Side-chain swaps in a minibinder against PaaI

The target was hydroxyphenylacetyl-CoA thioesterase PaaI.

Target sequence: MGPAETAIGIEELHVGEGTARLAMTITETMLNVHGTGHGGYVFLLADSAFAIACNSPGSVTVAASAEIDFIAAVRLGDELVAEAVERVTFGRSGIYDITVTRGDEVVAEFRGRSRTIR

Starting binder sequence: GDPDDPDDYTLEEFRRLWQEPGAPTIEVEKLSPDASPATPRYRVRVTPKVPYDQQDPLMQAIMLEALLKALS

All structures and outcomes here came from comparing computed predictions, not from measurement.

The first design was P40T+L64I. The binder's loop residue P40 had rested on target A73, and L64, in helix 2, on target G40 and Y41. My read of the prediction was a probable large loss in affinity. No reliable binding arrangement emerged, so neither swap could be singled out, and the start remained the running best.

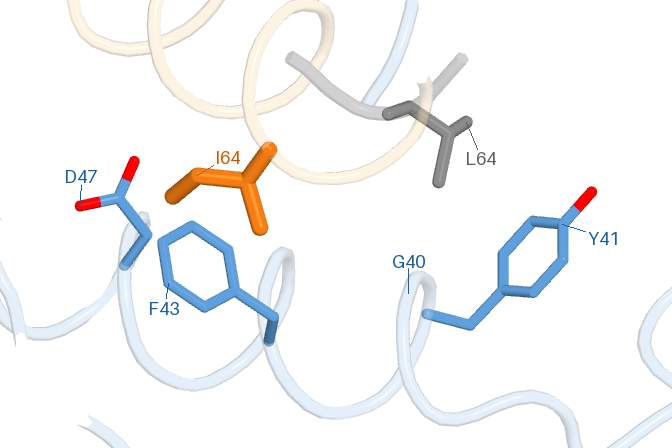
L64I overlaid on the earlier pose, with the old side chain gray, the new one orange, and target G40, Y41, F43 and D47 blue. These views use one predicted model apiece and draw its polar contacts as dashes; some don't hold up in repeat predictions, and the text doesn't count them.

R41P changed a loop residue that only grazed target F70 and I71. Its predicted affinity exceeded that of the running best, and the swap was kept. Proline made equally little contact, but binder P40 gained target F70 and I71, and binder A38 replaced P37 against target H34. Proline may have stiffened the loop in a shape that suited its neighbors.

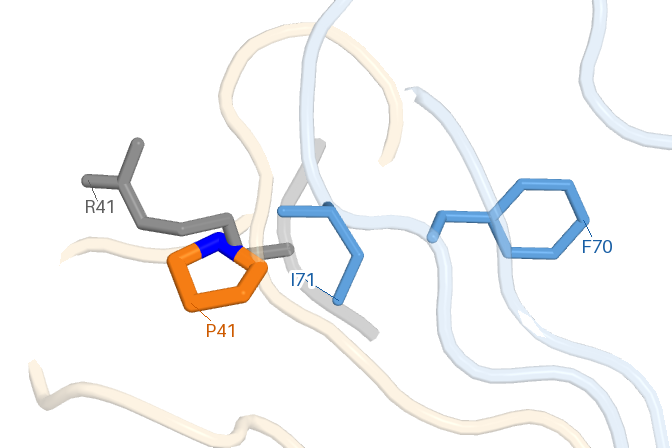
R41P beside target F70 and I71.

D53N+Q54P altered the loop before helix 2. Binder D53 had brushed target V62, while Q54 lay against target D47, A51 and A63 and hydrogen-bonded to the A63 backbone. In this variant the modelled interaction was strengthened, and both swaps were carried forward. N53 stayed marginal, and P54 kept the packing without the hydrogen bond. A more rigid loop or the removal of a negative charge could have helped.

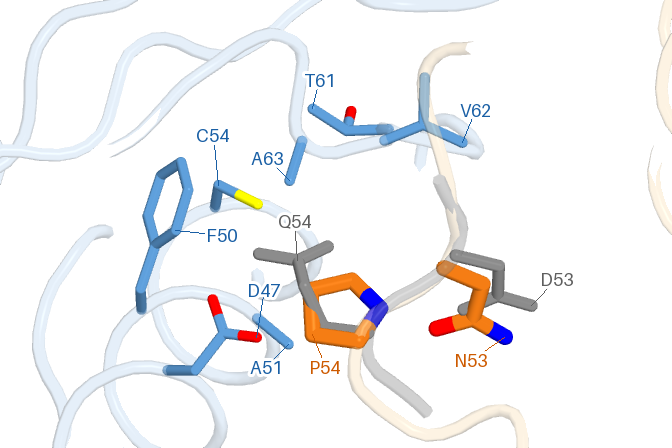
D53N+Q54P with target D47, A51, V62 and A63.

P24V+L68E paired a strand 1 position lacking steady target contact with a helix 2 leucine that touched target H38 and Y41 and made a backbone hydrogen bond to H38. I read the prediction as a probable gain in affinity, and this became the running best. V24 still made no steady contact and E68 kept only the H38 packing, while binder L11 and V46 gained packing on target V60 and A66, respectively. The contacts at the swapped positions did not explain the gain.

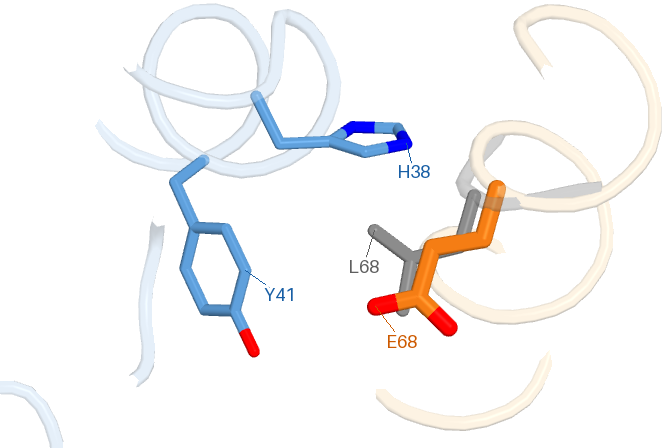
L68E next to target H38 and Y41.

Y42W enlarged a strand 2 residue that paired its backbone with target F70 and also leaned on it. The computed affinity trailed that of the running best. Tryptophan retained both contacts, so the cause was unclear, though its larger ring may have fitted less comfortably.

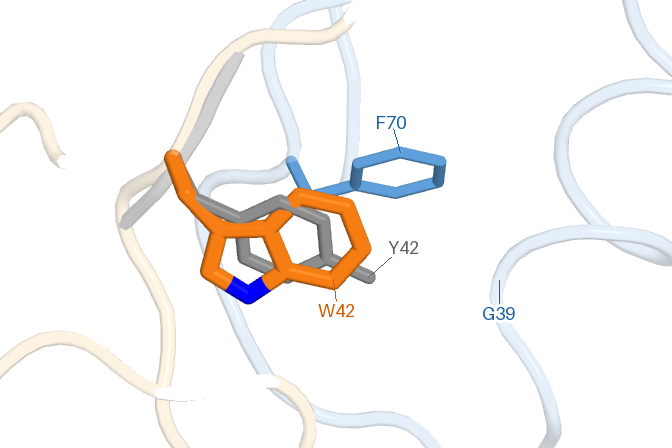
Y42W near target G39 and F70.

V44L+V46I changed two strand 2 valines. Binder V44 had paired backbones with target I68 and touched F70, while V46 paired with target A66 and touched F43 and A66. The predicted interaction was preserved at about the same strength, and the swaps were not kept. L44 additionally packed against target I68, and I46 reproduced valine's contacts. The strand pairing apparently accommodated this modest extra bulk.

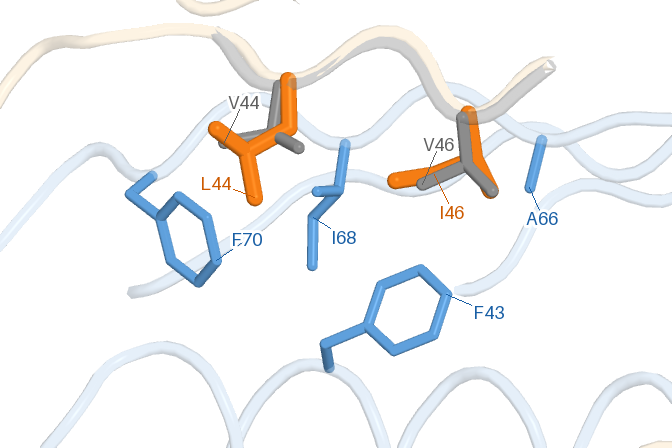
V44L+V46I with target F43, A66, I68 and F70.

A38V+L67V replaced a loop alanine lying on target H34 and a helix 2 leucine covering target G40 and F43. My read on this pair was a predicted loss in affinity. V38 still met H34, but V67 no longer reached G40, and binder P54 lost target D47 and A63. Valine is shorter than leucine and less suited to helices, which may have mattered, although the loop swap could also have contributed.

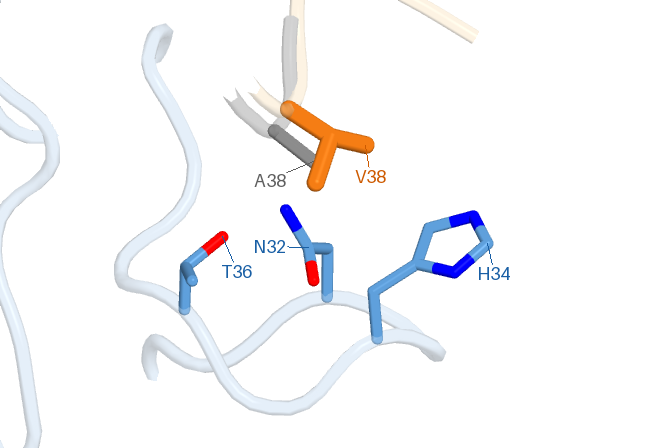
A38V near target N32, H34 and T36.

L11Q+P37H changed a helix 1 leucine seated on target V60 and I117 and a loop proline that skimmed target N32. The expected affinity fell below that of the running best. Q11 only grazed V60, and H37 had no stable contact. A polar amide was probably a poor match for that hydrophobic patch, and losing proline may also have loosened the loop.

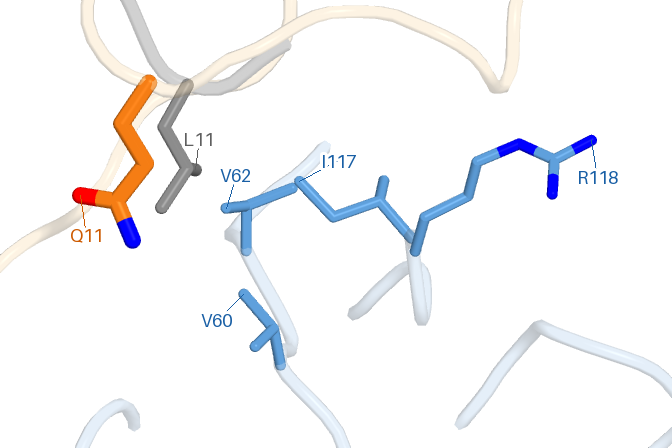
L11Q with target V60, V62, I117 and R118.

Q55L replaced a loop glutamine that touched target A51. In this variant the modelled interaction held about level, leaving the running best unchanged. Leucine kept A51 and also reached target E5 and S48. Covering those polar residues with hydrocarbon may have offered little, a reminder that more contact need not improve a design.

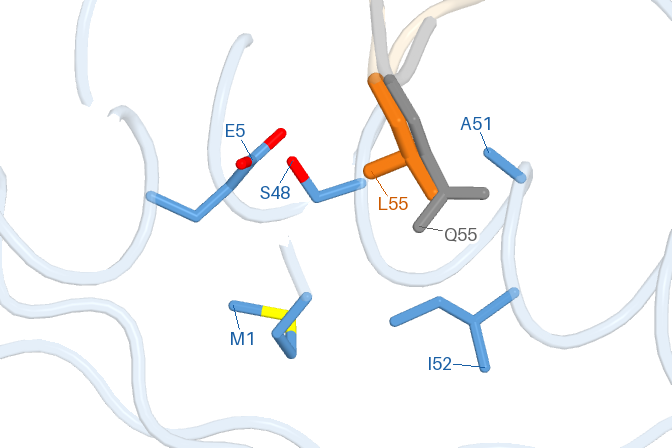
Q55L near target E5, S48, A51 and I52.

V44A trimmed the strand 2 valine that paired with target I68 and touched F70. I read the prediction as probably no real difference, and valine stayed. Alanine kept the backbone hydrogen bond but lost F70, which binder L71 now touched. Together with the earlier leucine variant, this suggested that the backbone mattered more here than side-chain size.

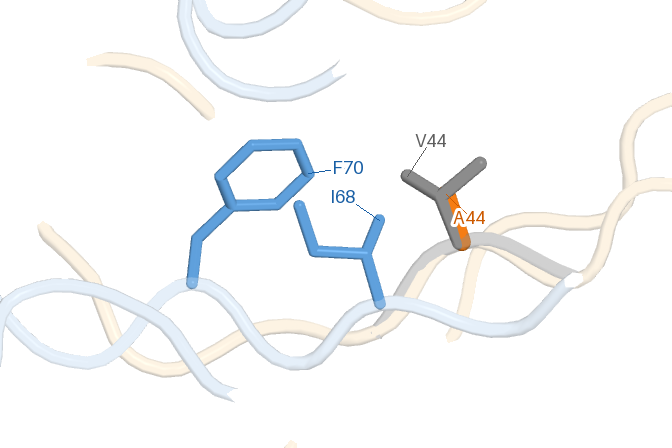
V44A beside target I68 and F70.

Y52K+L64P changed two well-connected binder residues. Loop residue Y52 had packed against target D47 and A63, hydrogen-bonded to D47 and paired backbones with A63, while L64 in helix 2 covered target G40, Y41 and L44. Predicted affinity trailed far behind the running best. The binder could not be placed with confidence. Proline lacks the amide hydrogen that a helix uses and may have disrupted helix 2, but its effect could not be separated from the loss of tyrosine.

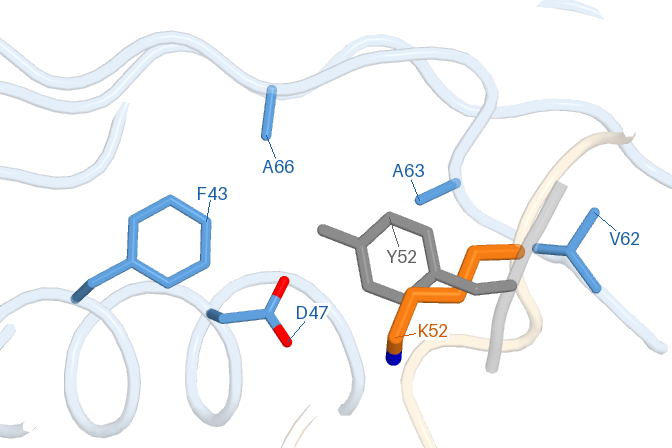
Y52K with target F43, D47 and A63.

V46M lengthened the strand 2 residue that sat against target F43 and A66. The computed interaction was weakened. Methionine kept both partners and the backbone bond to A66, while binder P54 lost target D47. A long, flexible chain may have suited this site less than valine, whose branch at the beta carbon favors a strand.

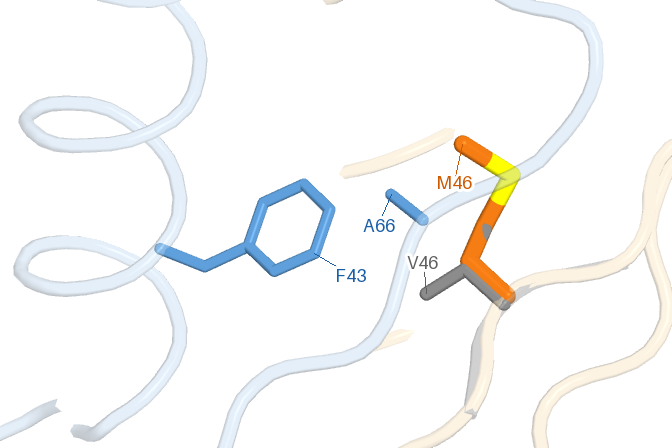
V46M beside target F43 and A66.

Y52V+E68L replaced the loop tyrosine bonded to target D47 and A63 and the helix 2 glutamate resting on target H38. My read was a large predicted loss in affinity. V52 kept its A63 contacts but lost D47, as did binder P54. L68 regained target Y41 and the backbone bond to H38. Losing tyrosine's ring and hydroxyl was a plausible cause, although the design also undid half of an earlier favorable pair.

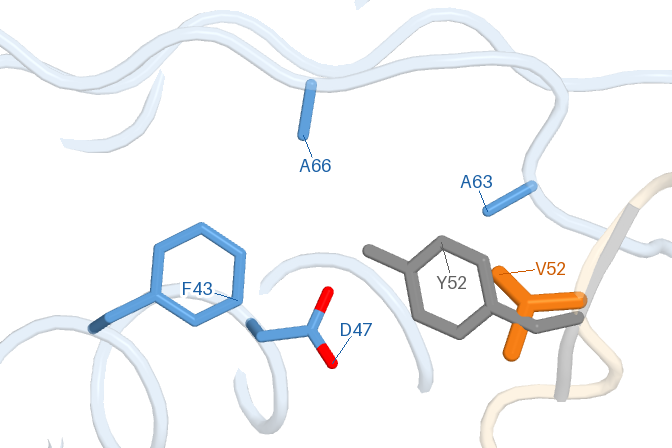
Y52V with target F43, D47, A63 and A66.

Y42I removed the aromatic ring from the strand 2 residue that paired with and leaned on target F70. Its predicted affinity roughly equalled that of the running best, and it was not adopted. Isoleucine kept both contacts, and binder L71 traded target H38 for F70. A ring thus seemed unnecessary, consistent with size having been tryptophan's difficulty.

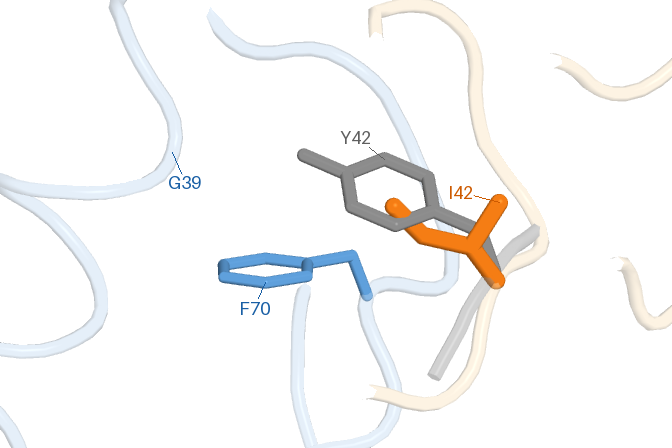
Y42I near target G39 and F70.

R45K+P48T altered strand 2, where R45 had formed a salt bridge with target E67 and P48 lay on target A64 and S65. In this variant the modelled interaction was weakened. Lysine kept the charge but not the bridge, threonine only brushed A64, and binder V46 lost its packing on target A66. Either swap could have loosened the strand's fit.

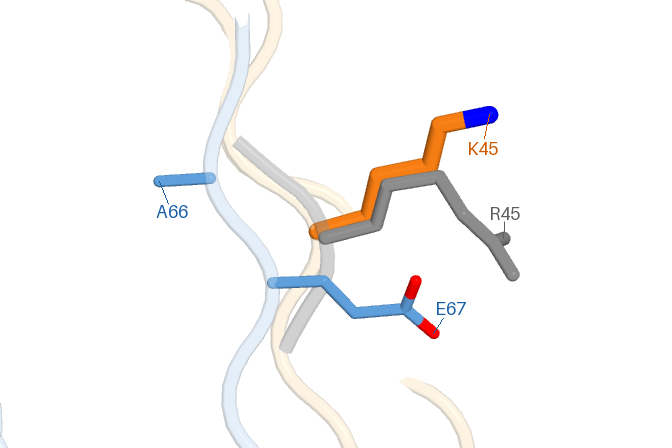
R45K beside target A66 and E67.

L31R+P48A replaced a loop leucine touching target D69 and the same strand 2 proline over target A64 and S65. I read the prediction as a probable large drop in affinity. R31 hardly reached D69 despite their opposite charges, A48 only skimmed A64, and binder R43 lost its salt bridge to target E67. Both designs lacking P48 had lost its packing, which suggested a role for this proline, though neither isolated it.

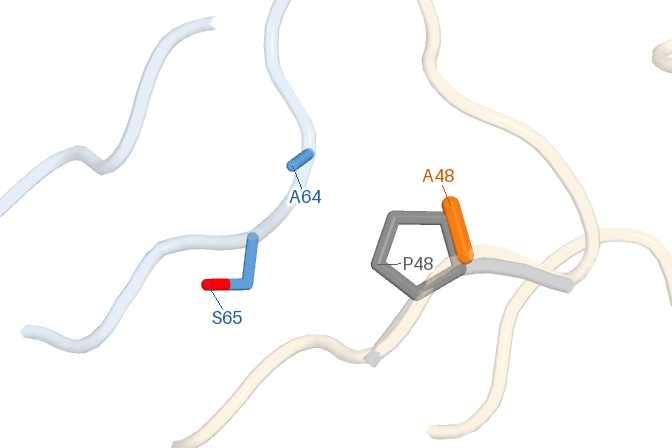
P48A next to target A64 and S65.

P40G+Q60L changed the loop proline spread across target F70, I71, A72 and A73, and a helix 2 glutamine that touched target E5 and L44 and hydrogen-bonded to E5. The expected affinity fell far short of the running best. G40 merely grazed F70, and L60 retained only L44. Glycine offers no side chain for packing and leucine's side chain cannot hydrogen-bond, so both swaps may have been costly.

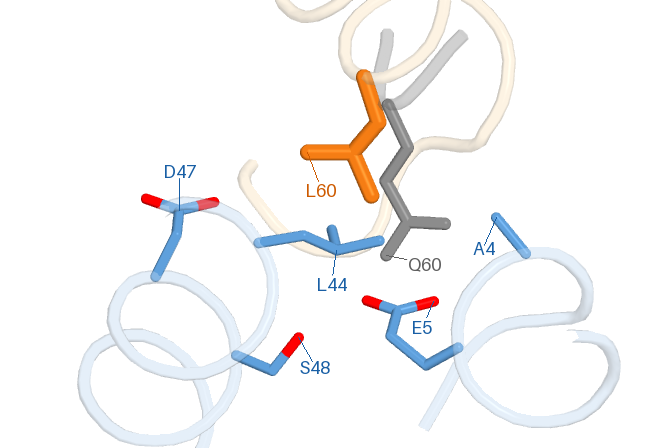
Q60L with target E5, L44, D47 and S48.

R45Y replaced the strand 2 arginine that bridged to target E67. The predicted interaction was essentially preserved, and the running best stood. Tyrosine lay against E67, while binder R43 also lost its bridge to that residue. Ring packing may have compensated, or the E67 salt bridges may have contributed little.

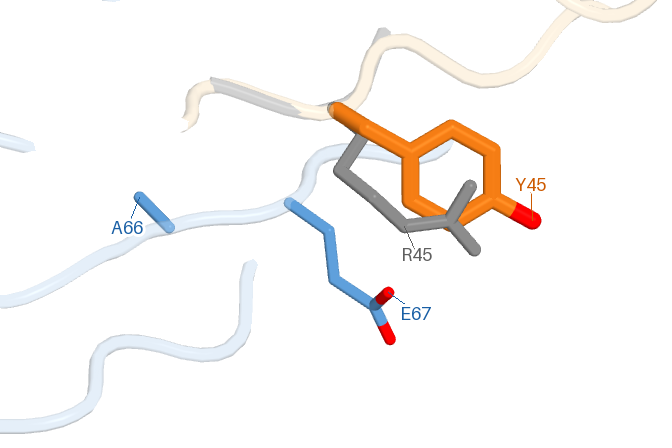
R45Y beside target A66 and E67.

V46L+E68V changed the strand 2 valine on target F43 and A66 and the helix 2 glutamate on target H38. My read of the computed result was a probable loss in affinity. Both new residues kept the old contacts, but binder P54 lost target D47, as it had with V46M. This fitted a preference for beta branching at position 46, although valine in the helix could also have been responsible.

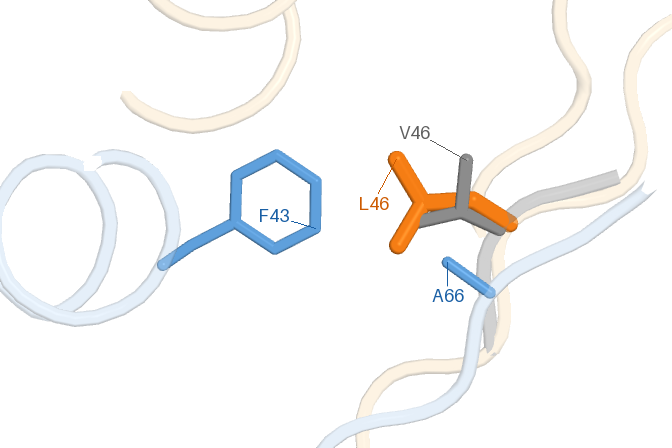
V46L next to target F43 and A66.

The best design overall carried P24V+R41P+D53N+Q54P+L68E. It was predicted to bind far better than the start, with a confidently modelled interface.

Its sequence: GDPDDPDDYTLEEFRRLWQEPGAVTIEVEKLSPDASPATPPYRVRVTPKVPYNPQDPLMQAIMLEALEKALS

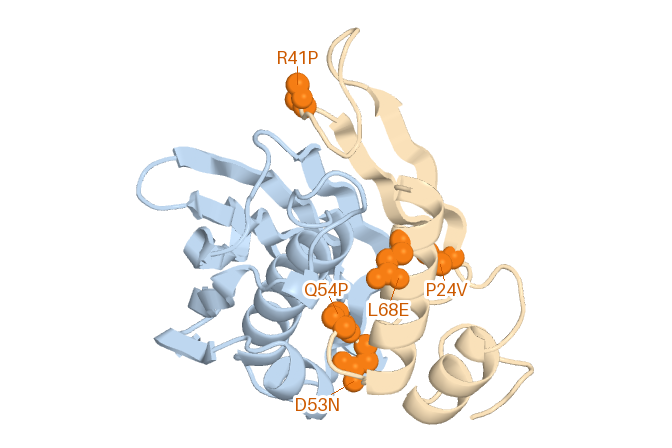
The whole complex, with the target pale blue, the binder pale orange and the side chains that differ from the start as orange spheres.

Against this target, the predictions favored a binder strand whose positions 42, 44 and 46 paired backbones with target F70, I68 and A66. Position 42 accepted tyrosine or isoleucine, 44 tolerated small or medium aliphatic side chains, and 46 did best with beta-branched valine or isoleucine. Binder R43 and R45 faced the target's acidic E67 and D69, though tyrosine served about as well at 45.

Around that strand, the favored binder had prolines at 40, 41, 48 and 54, and side chains able to hydrogen-bond to target acids, namely Y52 to D47 and Q60 to E5. Hydrophobic L11 and F14 covered the target's V60 and I117 patch, while M63, L64 and L67 lay along the target helix bearing G40 and F43. Binder V24, N53, P54 and E68 arrived in pairs, so their individual value remained uncertain.

The predictions argued directly against tryptophan at 42 and methionine at 46. From paired swaps, they also cautioned against giving up P40, P48, Y52 or Q60, making position 11 polar, or replacing L64 and L67 with residues less suited to a helix.